The binder covers a surface of the Brevibacillus flagellar assembly factor FliW where strands bearing aromatic and aliphatic side chains meet loops that mix hydrophobic, polar and charged residues. All structures and binding effects described here are computed, not measured.

Target sequence: MTQSQAIQSMELSFPDGVPGFPQLSRFQMTQEEAGQPFFSLKSLEDEQVGFWMIDPFPFFPQYEFTLAEAVKKQLQIEEGTPLSVRTVITVRNEGDVTVNLKAPIIINEEKALAKQVILNDENYGIRQPLFQRPKAASE

Starting binder, a helical miniprotein of 81 residues: QSDKEILEEMIEEMKGNPEIFRKLKEELEKIDDDNPEDFANLIVYFGLLLGLKGLYELIKKFKENKEFRKLFRKLVKEHFQ

A model of the two together, with the target as the first chain:
């Protein structure tokens, strides 16, 4: 079996939809190139709704959070269930790329269930720069 | 594969969409070689739009290697002269 599959896709069910589109529950997630941390998420119910996403951990190694028990139940997460985390990115102007670290998408790939969860951590923003300049002459 | 060969392949991919490639050239002229974060963000933006292969590795190399950024600027400028 070759490792060279450039595009892999799976259908995900979002039983609660996503913020802004509570009625859209079926999405296709596509990995743009095998082994790369870039993904797209497209609605199967409204062709005009779609998002670019990343695996955030290569870009934000200290990103961490605790999932509420209700979220674990909704996603059928049991002890030892592997999870995937994706965050939506937004391009606003050429070269202005931000990441929604406040609302990660949590995915149980075995069950093809996903939910966009809003975190209560004040340290994570909805428009976090993907690559942030070091502060000059630190404060 | 040499840095020049990597960049020439990248440019060949970008030539597949000349309008977007021209916009990249314009935005590239606005940023400073000494700001690797701005450069990396530009490469993410245009790399996603152009469907560049190996994008994560390219981003890392652009971020870490000033000579790679300088060579890219040179090759882009030569292409549009």
């Amino acid at each position: 079996m070759t490792q060279s599959q450039a595009i892999q896709s799976m259908e995900l069910s979002f039983p609660d939809g996503v913020p802004g589109f509570p009625q859209l529950s079926r999405f296709q997630m596509t990995q743009e190139e095998a082994g790369q941390p870039f993904f797209s998420l497209k609605s199967l119910e409204d062709e005009q709704v779609g998002f670019w996403m990343i695996d955030p951990f290569p870009f934000f190694p200290q990103y961490e959070f605790t999932l509420a028990e209700a979220v674990k139940k909704q996603l059928q997460i049991e002890e030892g269930t592997p999870l995937s985390v994706r965050t939506v990115i937004t391009v606003r102007n050429e070269g202005d790329v931000t990441v929604n670290l406040k609302a990660p998408i949590i995915i149980n790939e075995e069950k093809a269930l996903a939910k966009q969860v809003i975190l209560n951590d004040e340290n994570y923003g909805i428009r976090q720069p993907l690559f942030q300049r070091p502060k000059a002459a630190s404060e | 594969q040499s840095d020049k060969e990597i960049l020439e392949e990248m440019i060949e991919e970008m030539k597949g969409n000349p309008e977007i490639f021209r916009k990249l050239k314009e935005e590239l002229e606005k940023i400073d070689d000494d700001n690797p974060e701005d450069f990396a963000n530009l490469i993410v933006y245009f790399g996603l739009l152009l469907g560049l292969k190996g994008l994560y590795e390219l981003i890392k190399k652009f971020k870490e290697n000033k000579e790679f950024r300088k060579l890219f600027r040179k090759l882009v400028k030569e292409h549009f002269q």

The L42S+K53F design's predicted affinity falls far below that of the starting binder. Originally, L42 in binder helix 3 only grazes target G95, and loop residue K53 only grazes target E33. The mutant cannot be placed confidently on FliW, and such marginal contacts do not explain why.

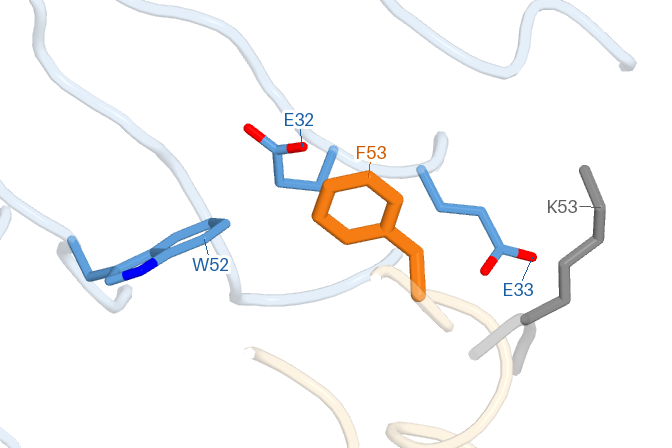
K53F on the earlier pose near target E32, E33 and W52, with the old side chain gray, the new one orange and target residues blue. In every panel, a dashed line is a polar contact in that particular model; a bond that most other predictions lack is treated as absent in the text.

E37R+I59S probably brings a large loss in computed affinity. Binder E37 lies along target F131, Q132 and R133, while I59 in helix 4 spans target F38 and F131. No reliable complex emerges. Arginine may repel target R133, and serine may be too small and polar to pack against the aromatic rings.

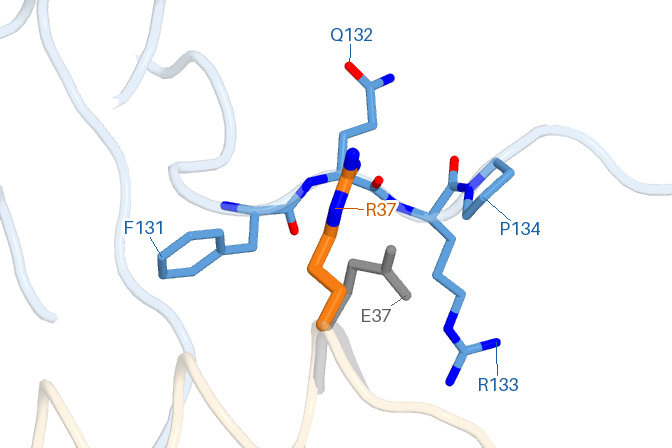
E37R on the earlier pose beside target F131, Q132 and R133.

The binder carrying Y45L+E57L is predicted to bind far more weakly than the starting design. Binder Y45 covers target V91, N93, E94 and G95, and E57 hydrogen-bonds to target Q36. The mutant's position is uncertain, but leucine offers neither a broad ring nor a hydrogen-bonding side chain, so either change could be costly.

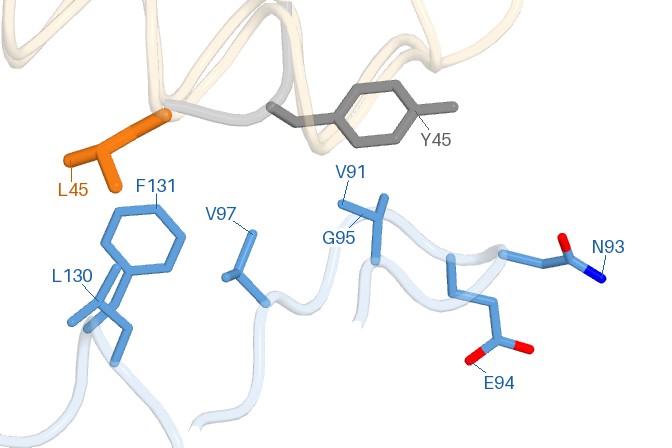
Y45L near target V91, N93, E94 and G95.

Modelled affinity drops sharply with E27K+L48F+L55P+Y56I, leaving no dependable pose. In the starting binder, E27 sits near the like charge of target E94, L48 rests on target F38 and W52, and the backbones of L55 and Y56 hydrogen-bond to target Q36. Proline lacks an amide hydrogen and could disrupt that bonding, although its effect is not isolated.

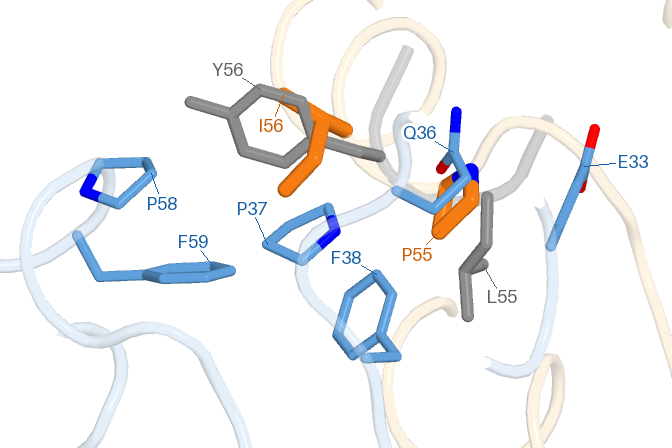
L55P+Y56I on the earlier pose near target Q36, F38 and F59.

For L48E+G54R, the prediction is a large loss of affinity, with no convincing placement. Glutamate would put a charge where binder L48 meets target F38 and W52. Binder G54 hydrogen-bonds through its backbone to target E33, using a loop shape that arginine may adopt less readily.

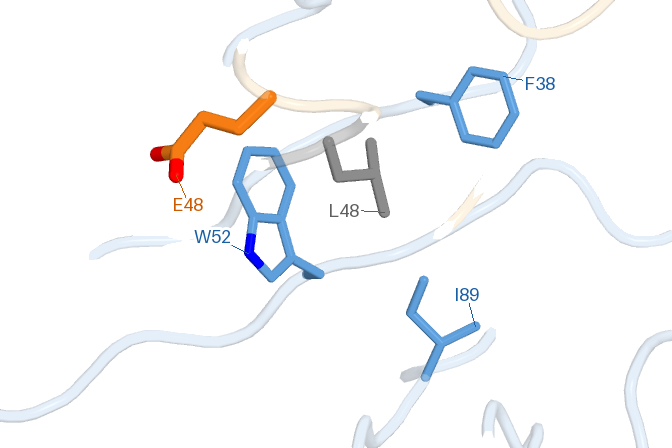
L48E on the earlier pose beside target F38, W52 and I89.

With A40G+Y56F, the binder is expected to bind less well than the starting design. F56 keeps tyrosine's contacts with target Q36, P37, P58 and F59, whereas G40 gives up most of alanine's contact with target F131. Binder N41 also loses its hydrogen bond to that residue's backbone, and binder N35 leaves target R133. This suggests, without proving, that glycine loosens helix 3.

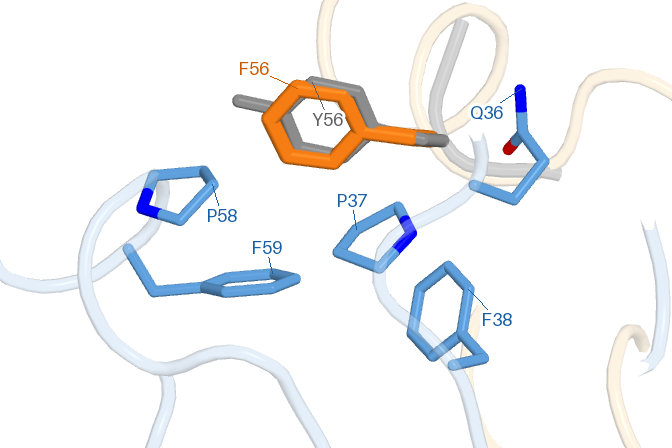
Y56F against target Q36, P37, P58 and F59.

The G51R+K63L design's predicted affinity increases. Binder loop position 51, previously without a steady partner, now forms a salt bridge with target E32 and leans on target W52. L63 meets target F131 as lysine did, but without a charge, and binder V44 also reaches that ring. Either mutation could supply the gain, and both are carried forward.

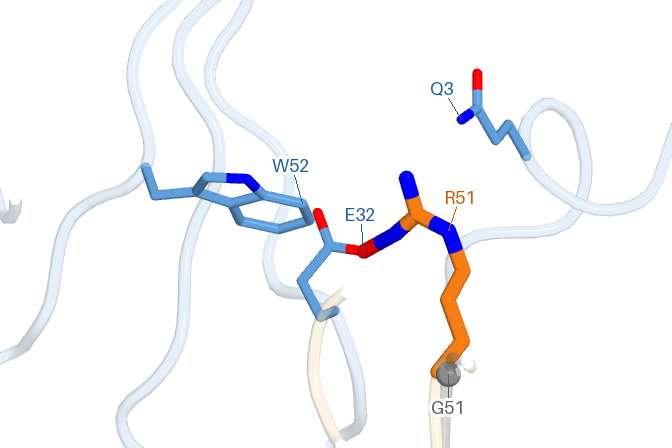
G51R beside target E32 and W52.

N35M+R51H+L52H+L55D probably costs a great deal of computed affinity relative to the best design so far. Before the change, binder N35 touches target R133 and L52 brushes target E33. The new pose is unresolved, but histidine plausibly forfeits the salt bridge to target E32, while aspartate puts a charge where binder L55 meets target F38.

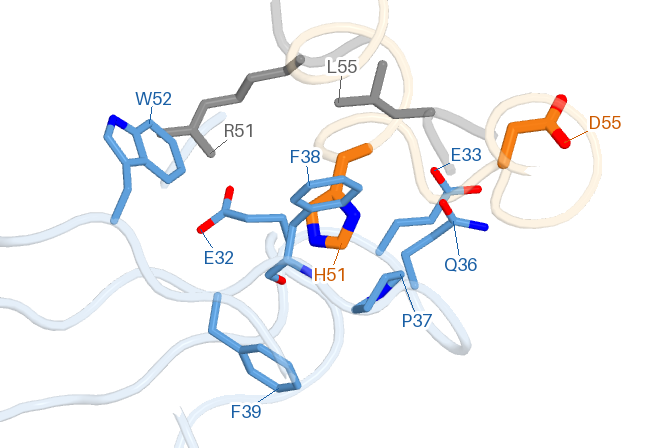
R51H+L55D on the earlier pose near target E32, Q36, F38 and W52.

The binder carrying E9K+R22E roughly matches the best design so far in predicted binding. These positions, in helices 1 and 2, have no lasting target contact before or after, which may explain why they tolerate charge reversal. Elsewhere, binder L42 gains contact with target E94 and V44 loses target F131. The pair is not kept.

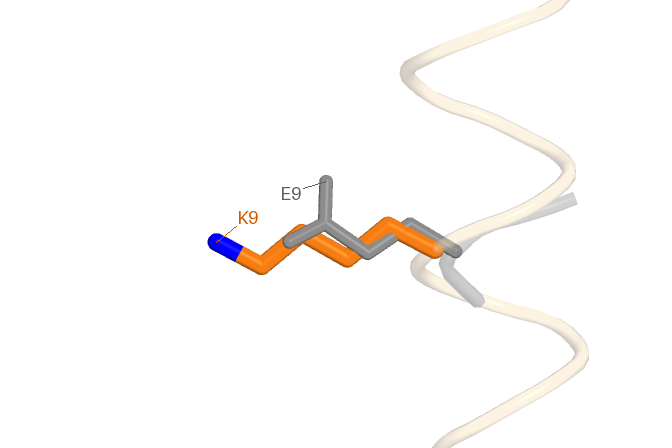
E9K, with no target residue near enough to draw.

Computed affinity decreases steeply for V44K+L63A, and no trustworthy pose remains. Binder V44 nestles against target V97, L130 and F131, a hydrophobic setting that probably offers little to compensate lysine's charge. Shortening binder L63 could strip further packing from target F131.

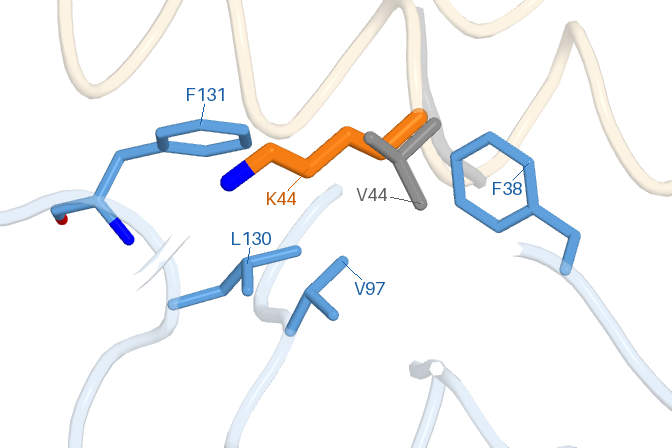
V44K on the earlier pose among target V97, L130 and F131.

For D34N+N35D, the expectation is a loss in affinity. Binder position 34 stays clear of FliW, while D35 only skims target R133, against which asparagine had packed. Binder E37 gains a salt bridge to that arginine, so a new charge pair does not guarantee a better design.

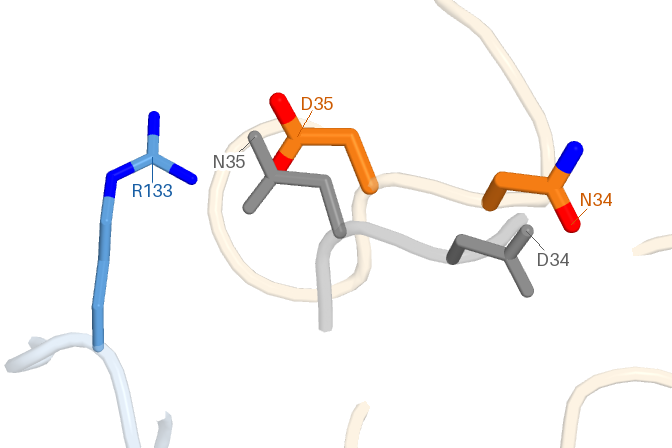
D34N+N35D near target R133.

With K23R+E27K+N41A+L52I, the binder outperforms the best design so far in modelled binding. R23 and K27 in helix 2 both form salt bridges with target E94, where K23 had no steady contact and E27 offered a like charge. Binder A41 keeps target G95 and trades target F131 for V97, while I52 still just brushes target E33. Charge matching is a plausible cause, though not an isolated one, and all four mutations are carried forward.

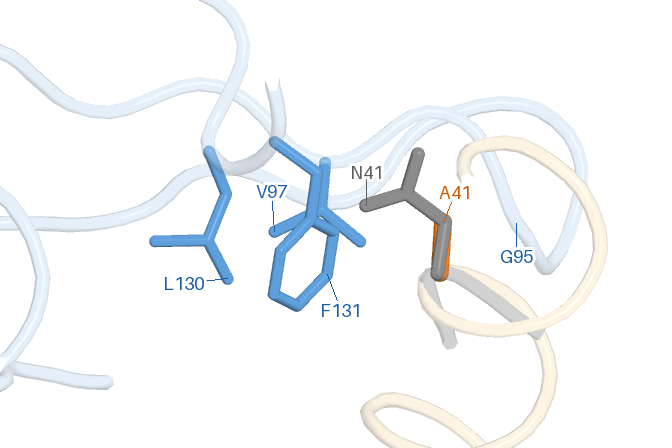
N41A near target G95, V97 and F131.

The E37V+A41N design's predicted affinity rises. Binder V37 keeps contact with target F131 but gives up Q132 and R133. The restored N41 hydrogen-bonds to the backbone of target G95 while retaining alanine's packing, and binder K27 gains a hydrogen bond to the backbone of target N93. These bonds may outweigh the lost contacts, and both mutations are kept.

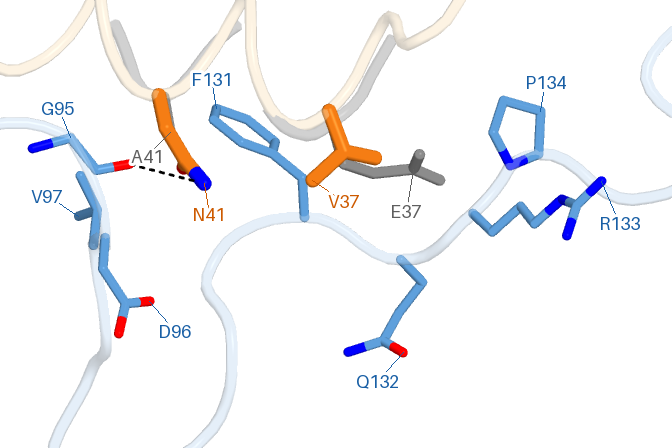
E37V+A41N near target G95, V97, F131 and R133.

N41A+I59V probably lowers computed affinity. Alanine cannot make the side-chain hydrogen bond to target G95, and the shorter V59 reaches target F131 but no longer F38. Binder V44 also loses target V97. Lost hydrogen bonding, thinner packing or both may be responsible.

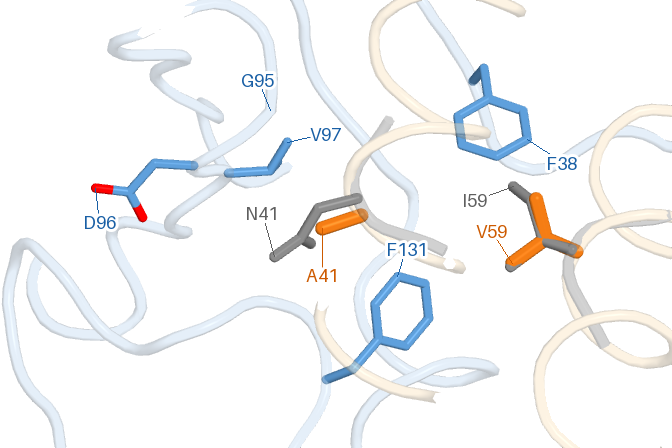
N41A+I59V near target F38, G95, V97 and F131.

The binder carrying P36K+N41I trails the best design so far in predicted binding. K36 adds only a glancing contact with target P134, where proline had none. I41 lies against target G95, D96 and F131 but lacks asparagine's hydrogen bond, which again suggests that this bond is useful.

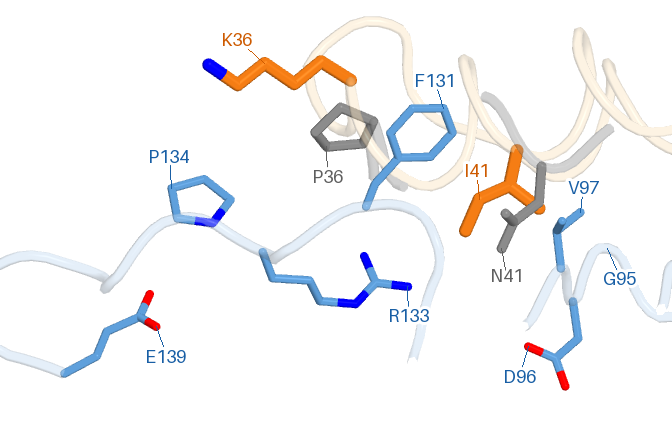
P36K+N41I near target G95, D96, F131 and P134.

Modelled affinity falls greatly with F46Y+L48E, and the binder has no well-defined placement. Tyrosine adds a hydroxyl where binder F46 meets target E94. Both designs containing L48E fare very poorly, consistent with a penalty for charge against target F38 and W52, although neither tests it alone.

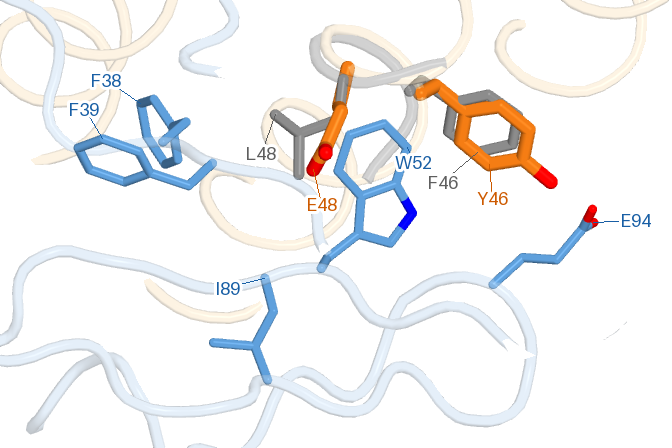
F46Y+L48E on the earlier pose near target F38, W52 and E94.

For P36K+N41G+L48Y+L63F, the prediction is a large loss of affinity and no reliable pose. Binder P36 has no steady contact to lose, but glycine removes the side chain that bonds to target G95. The larger rings may crowd sites that leucine fits, against target F38 and W52 for position 48 and target F131 for position 63.

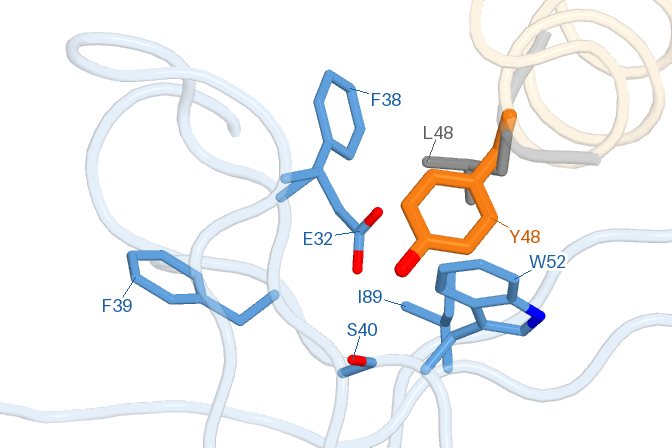
L48Y on the earlier pose beside target F38, W52 and I89.

With P36A+F46D+L63I+E64Y, the binder falls far short of the best design so far in computed binding. A36 stays off the interface, I63 retains target F131, and Y64 gains target P134. However, binder D46, Y45 and R23 lose their packing or salt bridge with target E94, possibly because aspartate repels it. Binder L55 also loses its backbone hydrogen bond to target Q36.

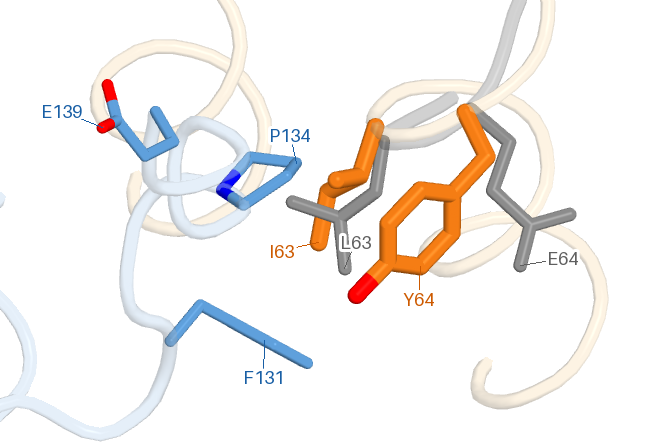
L63I+E64Y near target F131 and P134.

The best design overall is the one reached with E37V+A41N. It differs from the start by K23R+E27K+E37V+G51R+L52I+K63L and is predicted to bind far better, with a confidently modelled interface.

Final sequence: QSDKEILEEMIEEMKGNPEIFRRLKEKLEKIDDDNPVDFANLIVYFGLLLRIKGLYELIKKFLENKEFRKLFRKLVKEHFQ

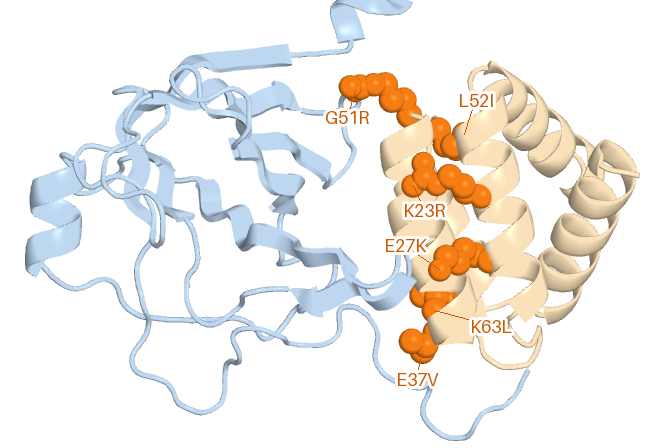
The final complex, with FliW pale blue, the binder pale orange and side chains that differ from the start as orange spheres.

Against this surface, the predictions favor a center of aliphatic binder side chains: V44 on target V97, L130 and F131, L48 on target F38 and W52, and L55 and I59 on target F38. Binder V37, A40, I59 and L63 complete the packing around target F131. Aromatic binder residues flank this center, with Y45 and F46 at target E94 and Y56 at target P37, P58 and F59.

At the rim, the predictions favor positive charges facing FliW's glutamates, with binder R23 and K27 at target E94 and R51 at target E32. They also favor hydrogen bonds from binder N41 to the backbone of target G95, and from binder positions 54 to 57 to target E33 and Q36. Because mutations always come in groups, the cautions are inferences: avoid charge at binder positions 44, 48 and 55, an acid at 46, bulky rings at 48, smaller side chains at 40, 45 and 59, and changes that distort the backbone entering helix 4.